# A minibinder against ComFB

The target was the late competence development protein ComFB from cyanobacteria (Cyanophyceae), or possibly one domain of it. The site was largely helical, with aliphatic and aromatic side chains interspersed among polar and charged ones.

Target sequence: MSASLDSRAKIHVNIMELLVQEEIEKQLKLYPKNLKNYINKVEVATYALNRLPPLYASSAMGKEYQKRTGKKQYQSQINLAVRRALAAIERDPIKQSVPIVLDSSTEYELAKVALNKLEEFLQIQGIIANYQKLSWNNLNRILYPLIIKAKQQQKKRENVEFEALTYGSKKLNQELSENSNSFQFWK

Starting sequence of the 65-residue binder: MSDFDTDDEFVSEEDVERRIREGAYDPEQERRAREIDALLKDLGFSARARKAFAIYYHREARKRQ

The two are predicted to dock like this:
Amino acid sequence: MSASLDSRAKIHVNIMELLVQEEIEKQLKLYPKNLKNYINKVEVATYALNRLPPLYASSAMGKEYQKRTGKKQYQSQINLAVRRALAAIERDPIKQSVPIVLDSSTEYELAKVALNKLEEFLQIQGIIANYQKLSWNNLNRILYPLIIKAKQQQKKRENVEFEALTYGSKKLNQELSENSNSFQFWK
Amino acid sequence: MSDFDTDDEFVSEEDVERRIREGAYDPEQERRAREIDALLKDLGFSARARKAFAIYYHREARKRQ
């Protein structure tokens, strides 16, 4: 704390950074949850800011003025720049500041290795034949039955545990015994 | 196996912006992605490999729209 006690306007702040940060948070709410944890907000902001004009301010009053002006004047440009930044990360997922040791994109190679290992696992388990290939195009079709079976097995285990814990709830057990009217475990 | 993707086609008619957003965010695709990620985690895949897998999984889904 003692290292930055002087808050006088020795430097200026780019208000566009604040506006971009707000827009990133807004657009990330619509982003797939399992991808949000892998998105580097700093890289997204850097990409967007390099395509936007700066809005500098050095005082609290200038900051508020530039923030209002930026929203009024640049909001559509900010929205587009952030949308493009998120799309660029999606298309090229490797953080550019990280050294790449391999000859090709490391992220693509990691995804390919994961797909191949999943293929081998499915072949060993007998879920697909040894001559079958797993691809991005057939992944959902091949994996969906496995996921449905796993969900059914987990619900069976939970029902057994639930019945053991709630044995005295006879009325609830009777309603649950009508599986055909309460649950859709498959289509 | 039954084809579960036909249901999404019936709801994307009124708003061009919503159709574009549906391509970027699909609740069923998100659910499937999380279920696959859990499976890969149980199989011992690293977080880095699962991230790469998820990125390309969602990319391929966007291409189909």
């Amino acid at each position: 704390m003692s290292a930055s006690l002087d808050s006088r306007a020795k430097i200026h702040v780019n208000i566009m950074e604040l506006l971009v940060q707000e827009e990133i948070e807004k657009q990330l709410k619509l982003y797939p949850k399992n991808l949000k944890n892998y998105i580097n907000k700093v890289e997204v902001a850097t990409y967007a800011l390099n395509r936007l004009p700066p809005l500098y301010a050095s005082s609290a009053m200038g900051k508020e003025y530039q923030k209002r002006t930026g929203k009024k004047q640049y909001q559509s440009q900010i929205n587009l720049a952030v949308r493009r930044a998120l799309a660029a990360i999606e298309r090229d997922p490797i953080k550019q500041s990280v050294p790449i040791v391999l000859d090709s994109s490391t992220e693509y190679e990691l995804a390919k290795v994961a797909l191949n290992k999943l293929e081998e696992f499915l072949q060993i388990q007998g879920i697909i034949a040894n001559y079958q290939k797993l691809s991005w195009n057939n992944l959902n079709r091949i994996l969906y039955p496995l996921i449905i079976k796993a969900k059914q097995q987990q619900k069976k285990r939970e029902n057994v545990e639930f019945e053991a814990l709630t044995y005295g709830s006879k009325k609830l057990n009777q309603e649950l015994s009508e599986n055909s009217n309460s649950f859709q475990f498959w289509k | 196996m039954s084809d579960f993707d036909t249901d999404d086609e019936f709801v994307s008619e009124e708003d061009v912006e919503r159709r574009i957003r549906e391509g970027a965010y699909d609740p069923e695709q998100e659910r499937r992605a999380r279920e696959i990620d859990a499976l890969l985690k149980d199989l011992g895949f690293s977080a880095r490999a699962r991230k790469a897998f998820a990125i390309y999984y969602h990319r391929e889904a966007r291409k189909r729209q």

All structures and binding effects described here came from computation rather than measurement. Each variant carried two replacements and was compared with the best design so far.

## The binder's helices and connecting loop

The starting design had no reliably predicted placement on the target, so none of its residues could be assigned a partner. The first variant combined Leu40Val, in the binder's third helix, with Phe53Met, in its fourth. It was predicted to be about as effective a binder as the starting design. Both replacements kept hydrophobic character while changing shape, but the placement remained uncertain and the pair was not retained.

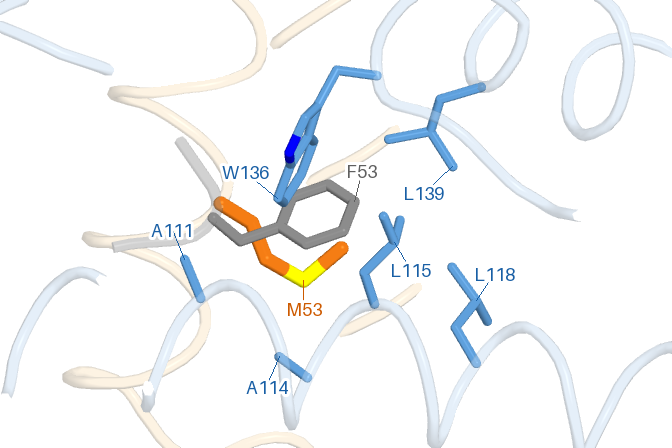
Phe53Met near target Ala111, Ala114, Leu115, Leu118, Trp136 and Leu139, with the old side chain gray, the new one orange and target residues blue, as in every close-up. These views use one predicted model apiece and draw its polar contacts as dashes; the discussion ignores those that don't recur across predictions.

The same positions next received Leu40Tyr and Phe53Leu. What this did to predicted binding was reduce it. An aromatic ring had been added at one position and removed at the other, but with no dependable model of the complex, neither could be blamed.

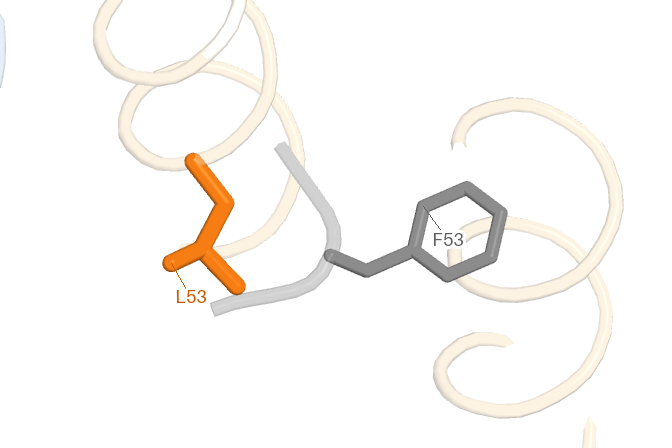
Phe53Leu, with the old binder overlaid on the new pose and no target residue near enough to draw.

Phe4Asp put a carboxylate in place of a ring in the first helix, and Glu30Asp shortened an acidic side chain in the third. With these replacements, computed affinity held roughly steady. The binder still found no definite position, and the starting design was kept.

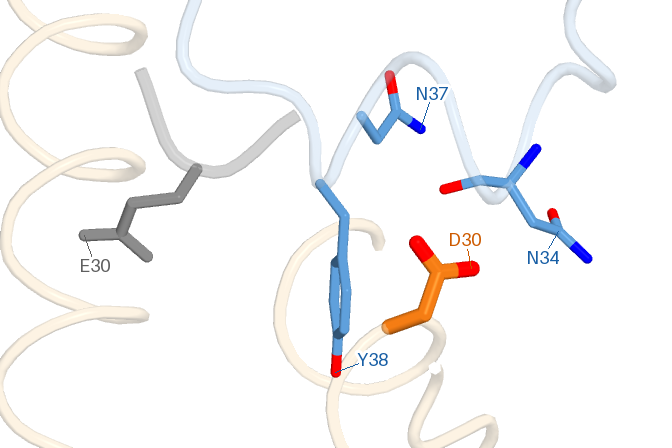
Glu30Asp near target Asn34, Asn37 and Tyr38, with the old binder overlaid on the new pose.

Ala33Leu, which enlarged a small side chain in the third helix, was then paired with Phe53Leu. The pair rendered the binder less potent in the prediction. No trustworthy contacts emerged to explain why.

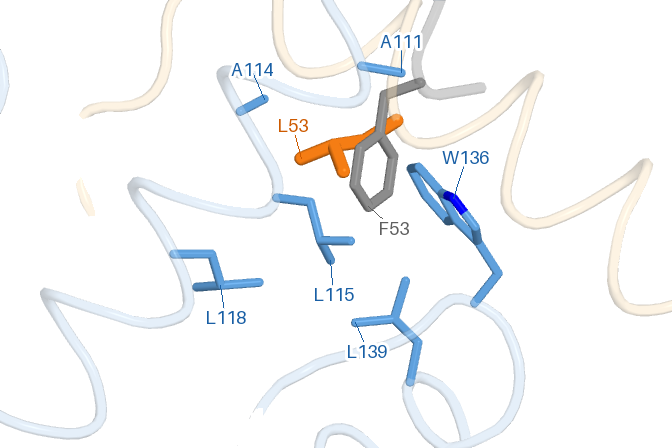
Phe53Leu near target Ala111, Ala114, Leu115, Leu118, Trp136 and Leu139.

Leu43Val introduced a β-branched residue into the third helix, while Phe53Tyr added a hydroxyl to the ring in the fourth. This combination impaired modelled binding. Valine generally suits helices less well than leucine, and a hydroxyl is costly to bury, but the unresolved placement left both explanations speculative.

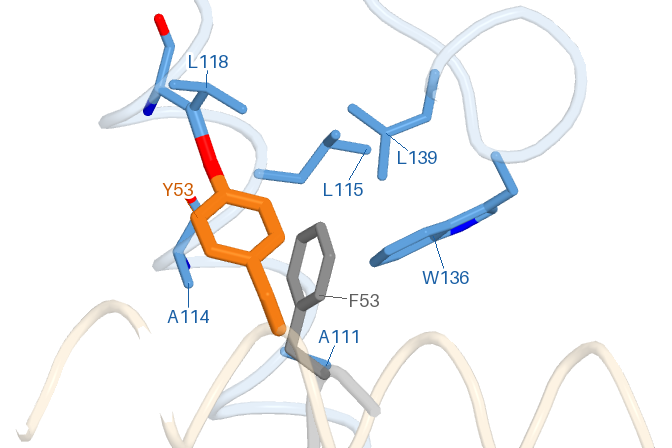
Phe53Tyr near target Ala111, Ala114, Leu115, Leu118, Trp136 and Leu139.

Phe45Tyr, in the loop between the third and fourth helices, came with Phe53Leu. This variant was expected to bind less avidly than the starting design, and it too lacked a settled position. Leucine at 53 had now accompanied losses with three different partners, which suggested a preference for phenylalanine, although the replacement was never tested alone.

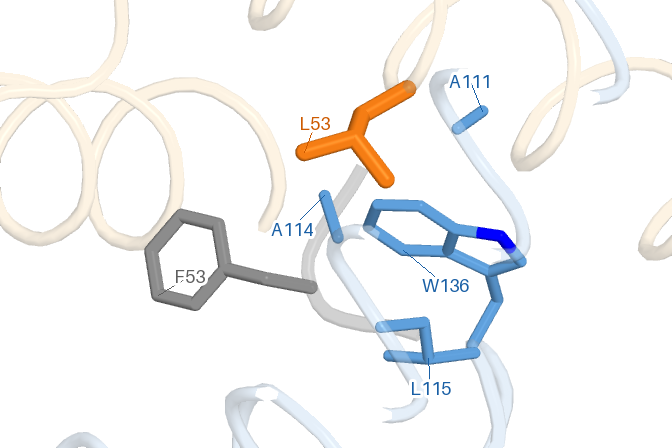
Phe53Leu near target Ala111, Ala114, Leu115 and Trp136, with the old binder overlaid on the new pose.

Arg48Gln and Arg50Ala removed two positive charges from the fourth helix. The resulting variant was a weaker predicted binder. Its placement was too uncertain to show whether charge or side-chain length mattered.

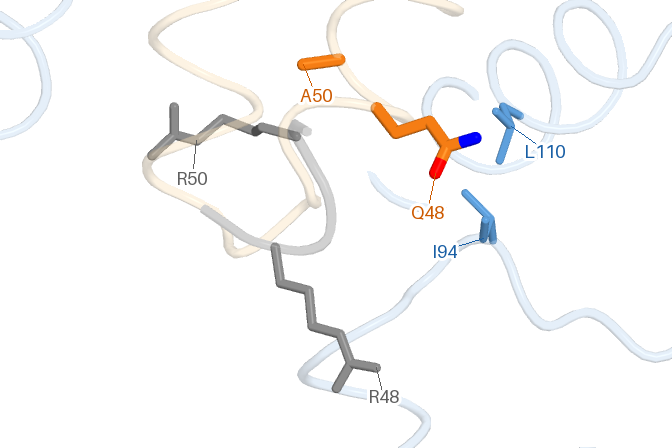
Arg48Gln and Arg50Ala near target Ile94 and Leu110, with the old binder overlaid on the new pose.

Ala33Gly and Ala52Gly each took a methyl group from a helix, the third and fourth respectively. Their effect was to reduce computed binding. No contacts could be assigned, though glycine's flexibility may have destabilized the helices. The starting sequence remained the best design so far.

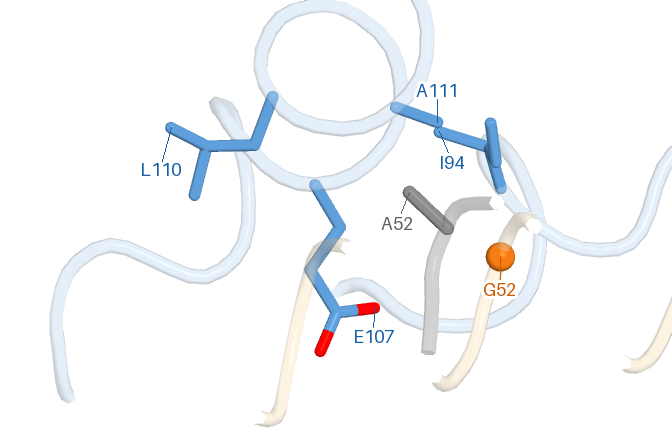
Ala52Gly near target Ile94, Glu107, Leu110 and Ala111.

## The middle of the third helix

Arg31Glu and Arg32Met replaced adjacent arginines, neither of which had an identifiable partner. With this pair, predicted affinity rose greatly, and the variant became the best design so far. The binder now had a defined position. Its Met32 lay against target Asn140, Leu143, Tyr144 and Ile147, and its Glu31 formed a salt bridge with target Lys151. A flexible, nonpolar methionine plausibly suited this mostly hydrophobic patch better than arginine, whose charge is costly to shield from water. Because the replacements arrived together, their contributions could not be separated.

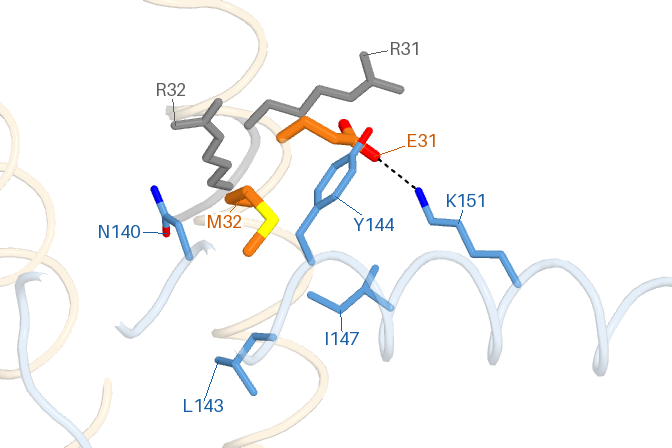
Arg32Met and Arg31Glu with target Asn140, Leu143, Tyr144, Ile147 and Lys151.

Glu31Lys and Glu35Asp altered the binder residues that were salt-bridged to target Lys151, of which Glu35 also rested against that lysine and target Ile147. The pair made the binder more potent in the model and was carried forward. The shorter Asp35 kept the salt bridge and the contact with Ile147, while Lys31 placed a like charge near Lys151, which would ordinarily be unfavorable. The binder also shifted, bringing its Ile20, Glu30 and Phe45 against target Leu30, Pro32 and Leu118, respectively. This added packing may have outweighed any repulsion.

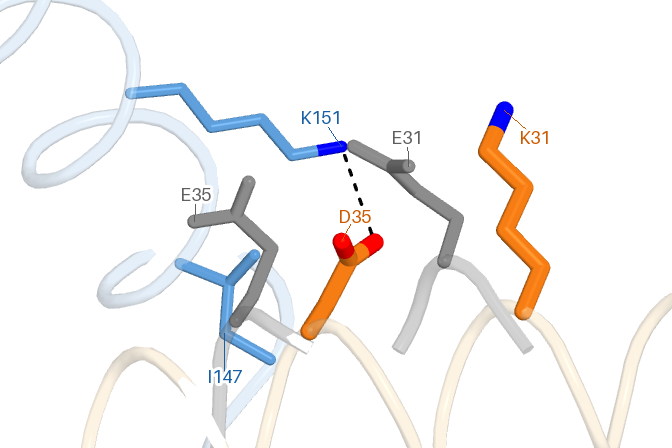
Glu35Asp and Glu31Lys with target Ile147 and Lys151.

## The fourth helix and the interface rim

Glu30Met was combined with Ala49Asp. The binder's Glu30 had touched target Pro32 and hydrogen-bonded to the backbone of target Lys33, while its Ala49, in the fourth helix, had only grazed target Ala114. The pair severely impaired predicted binding and was discarded. Asp49 gained a salt bridge with target Lys117, but Met30 held no lasting contact. As the binder moved, its Ile20 left target Leu30, and its His58 and Arg64 lost hydrogen bonds to target Asn34 and Asn137. The new ion pair apparently could not compensate, although either replacement might have caused the movement.

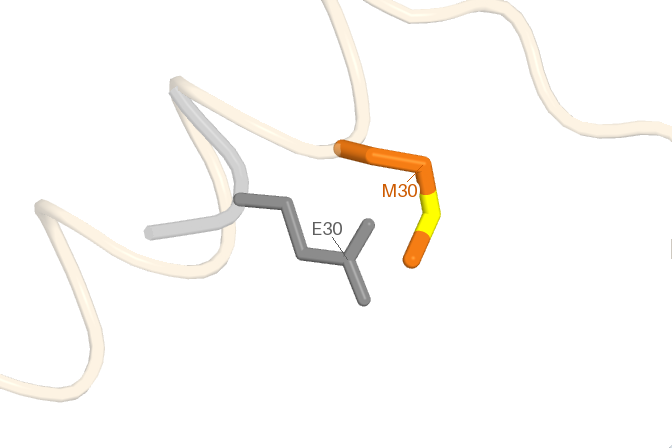
Glu30Met, with the old binder overlaid on the new pose and no target residue within drawing range.

Ala47Thr and Tyr56Glu both lay in the fourth helix. Ala47 had brushed target Tyr38, and Tyr56 had nestled against target Tyr108, Ala111 and Trp136. This variant was expected to bind more avidly than the best design so far, and took its place. Thr47 had no persistent partner, whereas Glu56 kept the tyrosine's neighbors, presumably packing through its methylene groups. An accompanying shift let the binder's Arg48 form a salt bridge with target Glu107, which may have contributed. An aromatic ring thus appeared dispensable at position 56.

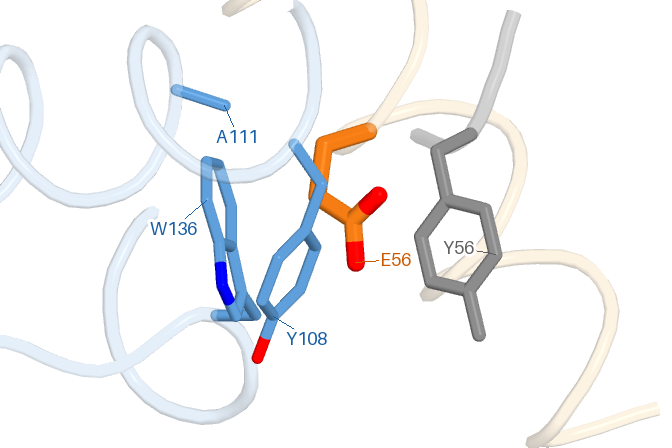
Tyr56Glu with target Tyr108, Ala111 and Trp136.

## The amino-terminal region and position 31

Ser2Ala changed a loop residue with no regular target contact, and Arg19Gln changed a second-helix residue that sat near the like charge of target Arg91. The variant was a stronger predicted binder, and both replacements were kept. Neither new side chain engaged the target consistently, and the binder adopted a different pose. Relief of repulsion between the arginines was a plausible reason, but the rearrangement and the accompanying replacement prevented a firm assignment.

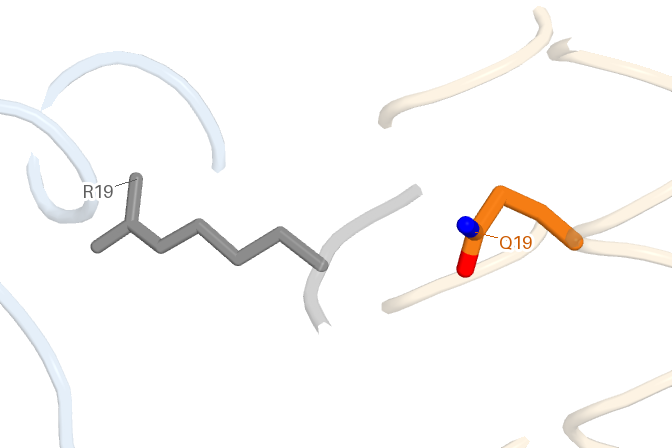
Arg19Gln, with the old binder overlaid on the new pose and no target residue close enough to show.

Asp3Leu, at a loop position with no stable partner, was paired with Lys31Glu, which reversed the charge beside target Lys151. The effect on modelled binding was to reduce it, and the pair was set aside. Leu3 remained unengaged, while Glu31 restored the salt bridge with Lys151. The binder shifted, its Met32 gaining contact with target Leu143 and its Gln29 and Arg64 hydrogen-bonding to target Asn140 and the backbone of Trp136. These seemingly favorable contacts did not explain the loss.

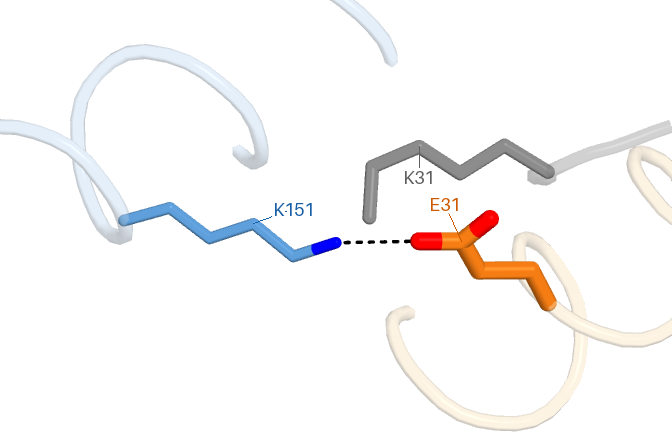
Lys31Glu with target Lys151, the old binder overlaid on the new pose.

Asp5Glu lengthened a first-helix side chain that had no steady partner, and came with Lys31Glu, again replacing the lysine near target Lys151. With this pair, predicted affinity fell, so it was not retained. The binder shifted, and neither glutamate held a contact. Two losses sharing Lys31Glu suggested that lysine suited this version of the binder better, though neither variant isolated the replacement and the contacts offered no reason.

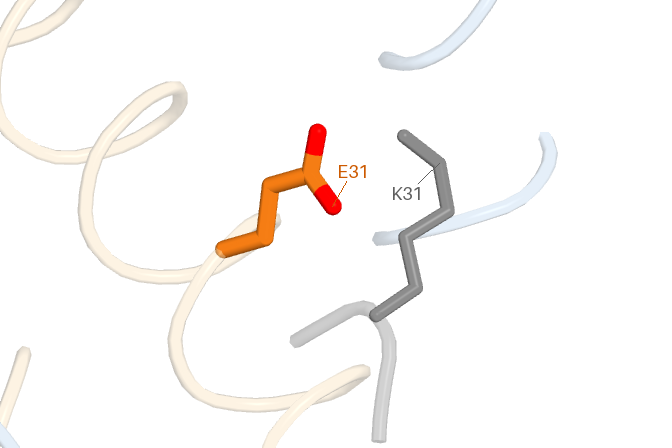
Lys31Glu, with the old binder overlaid on the new pose and no target residue near enough to appear.

## The assembled interface

The best design overall differed from the start by Ser2Ala, Arg19Gln, Arg31Lys, Arg32Met, Glu35Asp, Ala47Thr and Tyr56Glu. It was predicted to bind far better than the starting design, through a confidently modelled interface.

Final sequence: MADFDTDDEFVSEEDVERQIREGAYDPEQEKMARDIDALLKDLGFSTRARKAFAIEYHREARKRQ

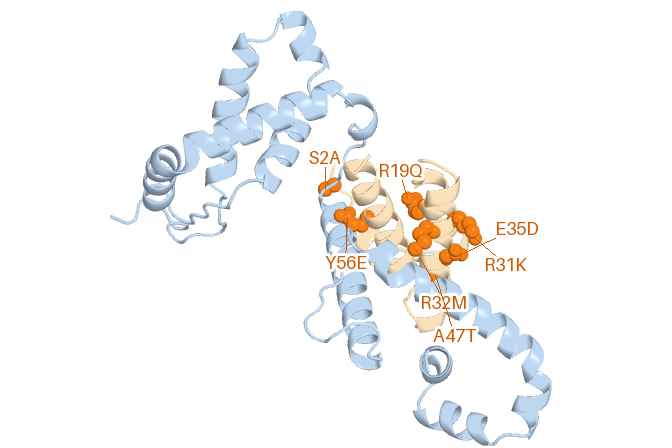
The final complex, with the target pale blue, the binder pale orange and the side chains that differ from the start as orange spheres.

The predictions favored a hydrophobic face built from the binder's third and fourth helices and the loop between them. In the third helix, Met32 met target Asn140 and Ile147, while the aliphatic Ile36, Leu39, Leu40 and Leu43 together covered target Leu118, Phe121, Leu139, Leu143 and Trp186. The binder's Phe45 lay against target Ala114, Lys117 and Leu118, and its Phe53 against Ala114, Leu115, Trp136 and Leu139. Its small Ala52 fitted beside target Glu107, Leu110 and Ala111. Its Tyr57 both packed on target Trp136, Leu139 and Asn140 and hydrogen-bonded to that asparagine. Most of these residues were inherited from the start, so their support came chiefly from the modelled structure.

Around this face, the predictions favored polar residues. The binder's Asp35 paired with target Lys151, its Asp42 made a backbone hydrogen bond with Ser182, and its Arg64 hydrogen-bonded to Asn137. Long charged side chains also supplied packing, with binder Arg48 on target Leu110 and binder Glu56 and Glu60 on target Trp136. Neutral glutamine at binder position 19 and lysine at 31 belonged to the preferred combination.

On the evidence of paired replacements, the predictions argued against keeping both original arginines at 31 and 32, putting leucine at 53, placing glycines at 33 and 52, or combining Met30 with Asp49. They also gave little reason to pursue a salt bridge for its own sake, since new ones accompanied both gains and losses in computed binding.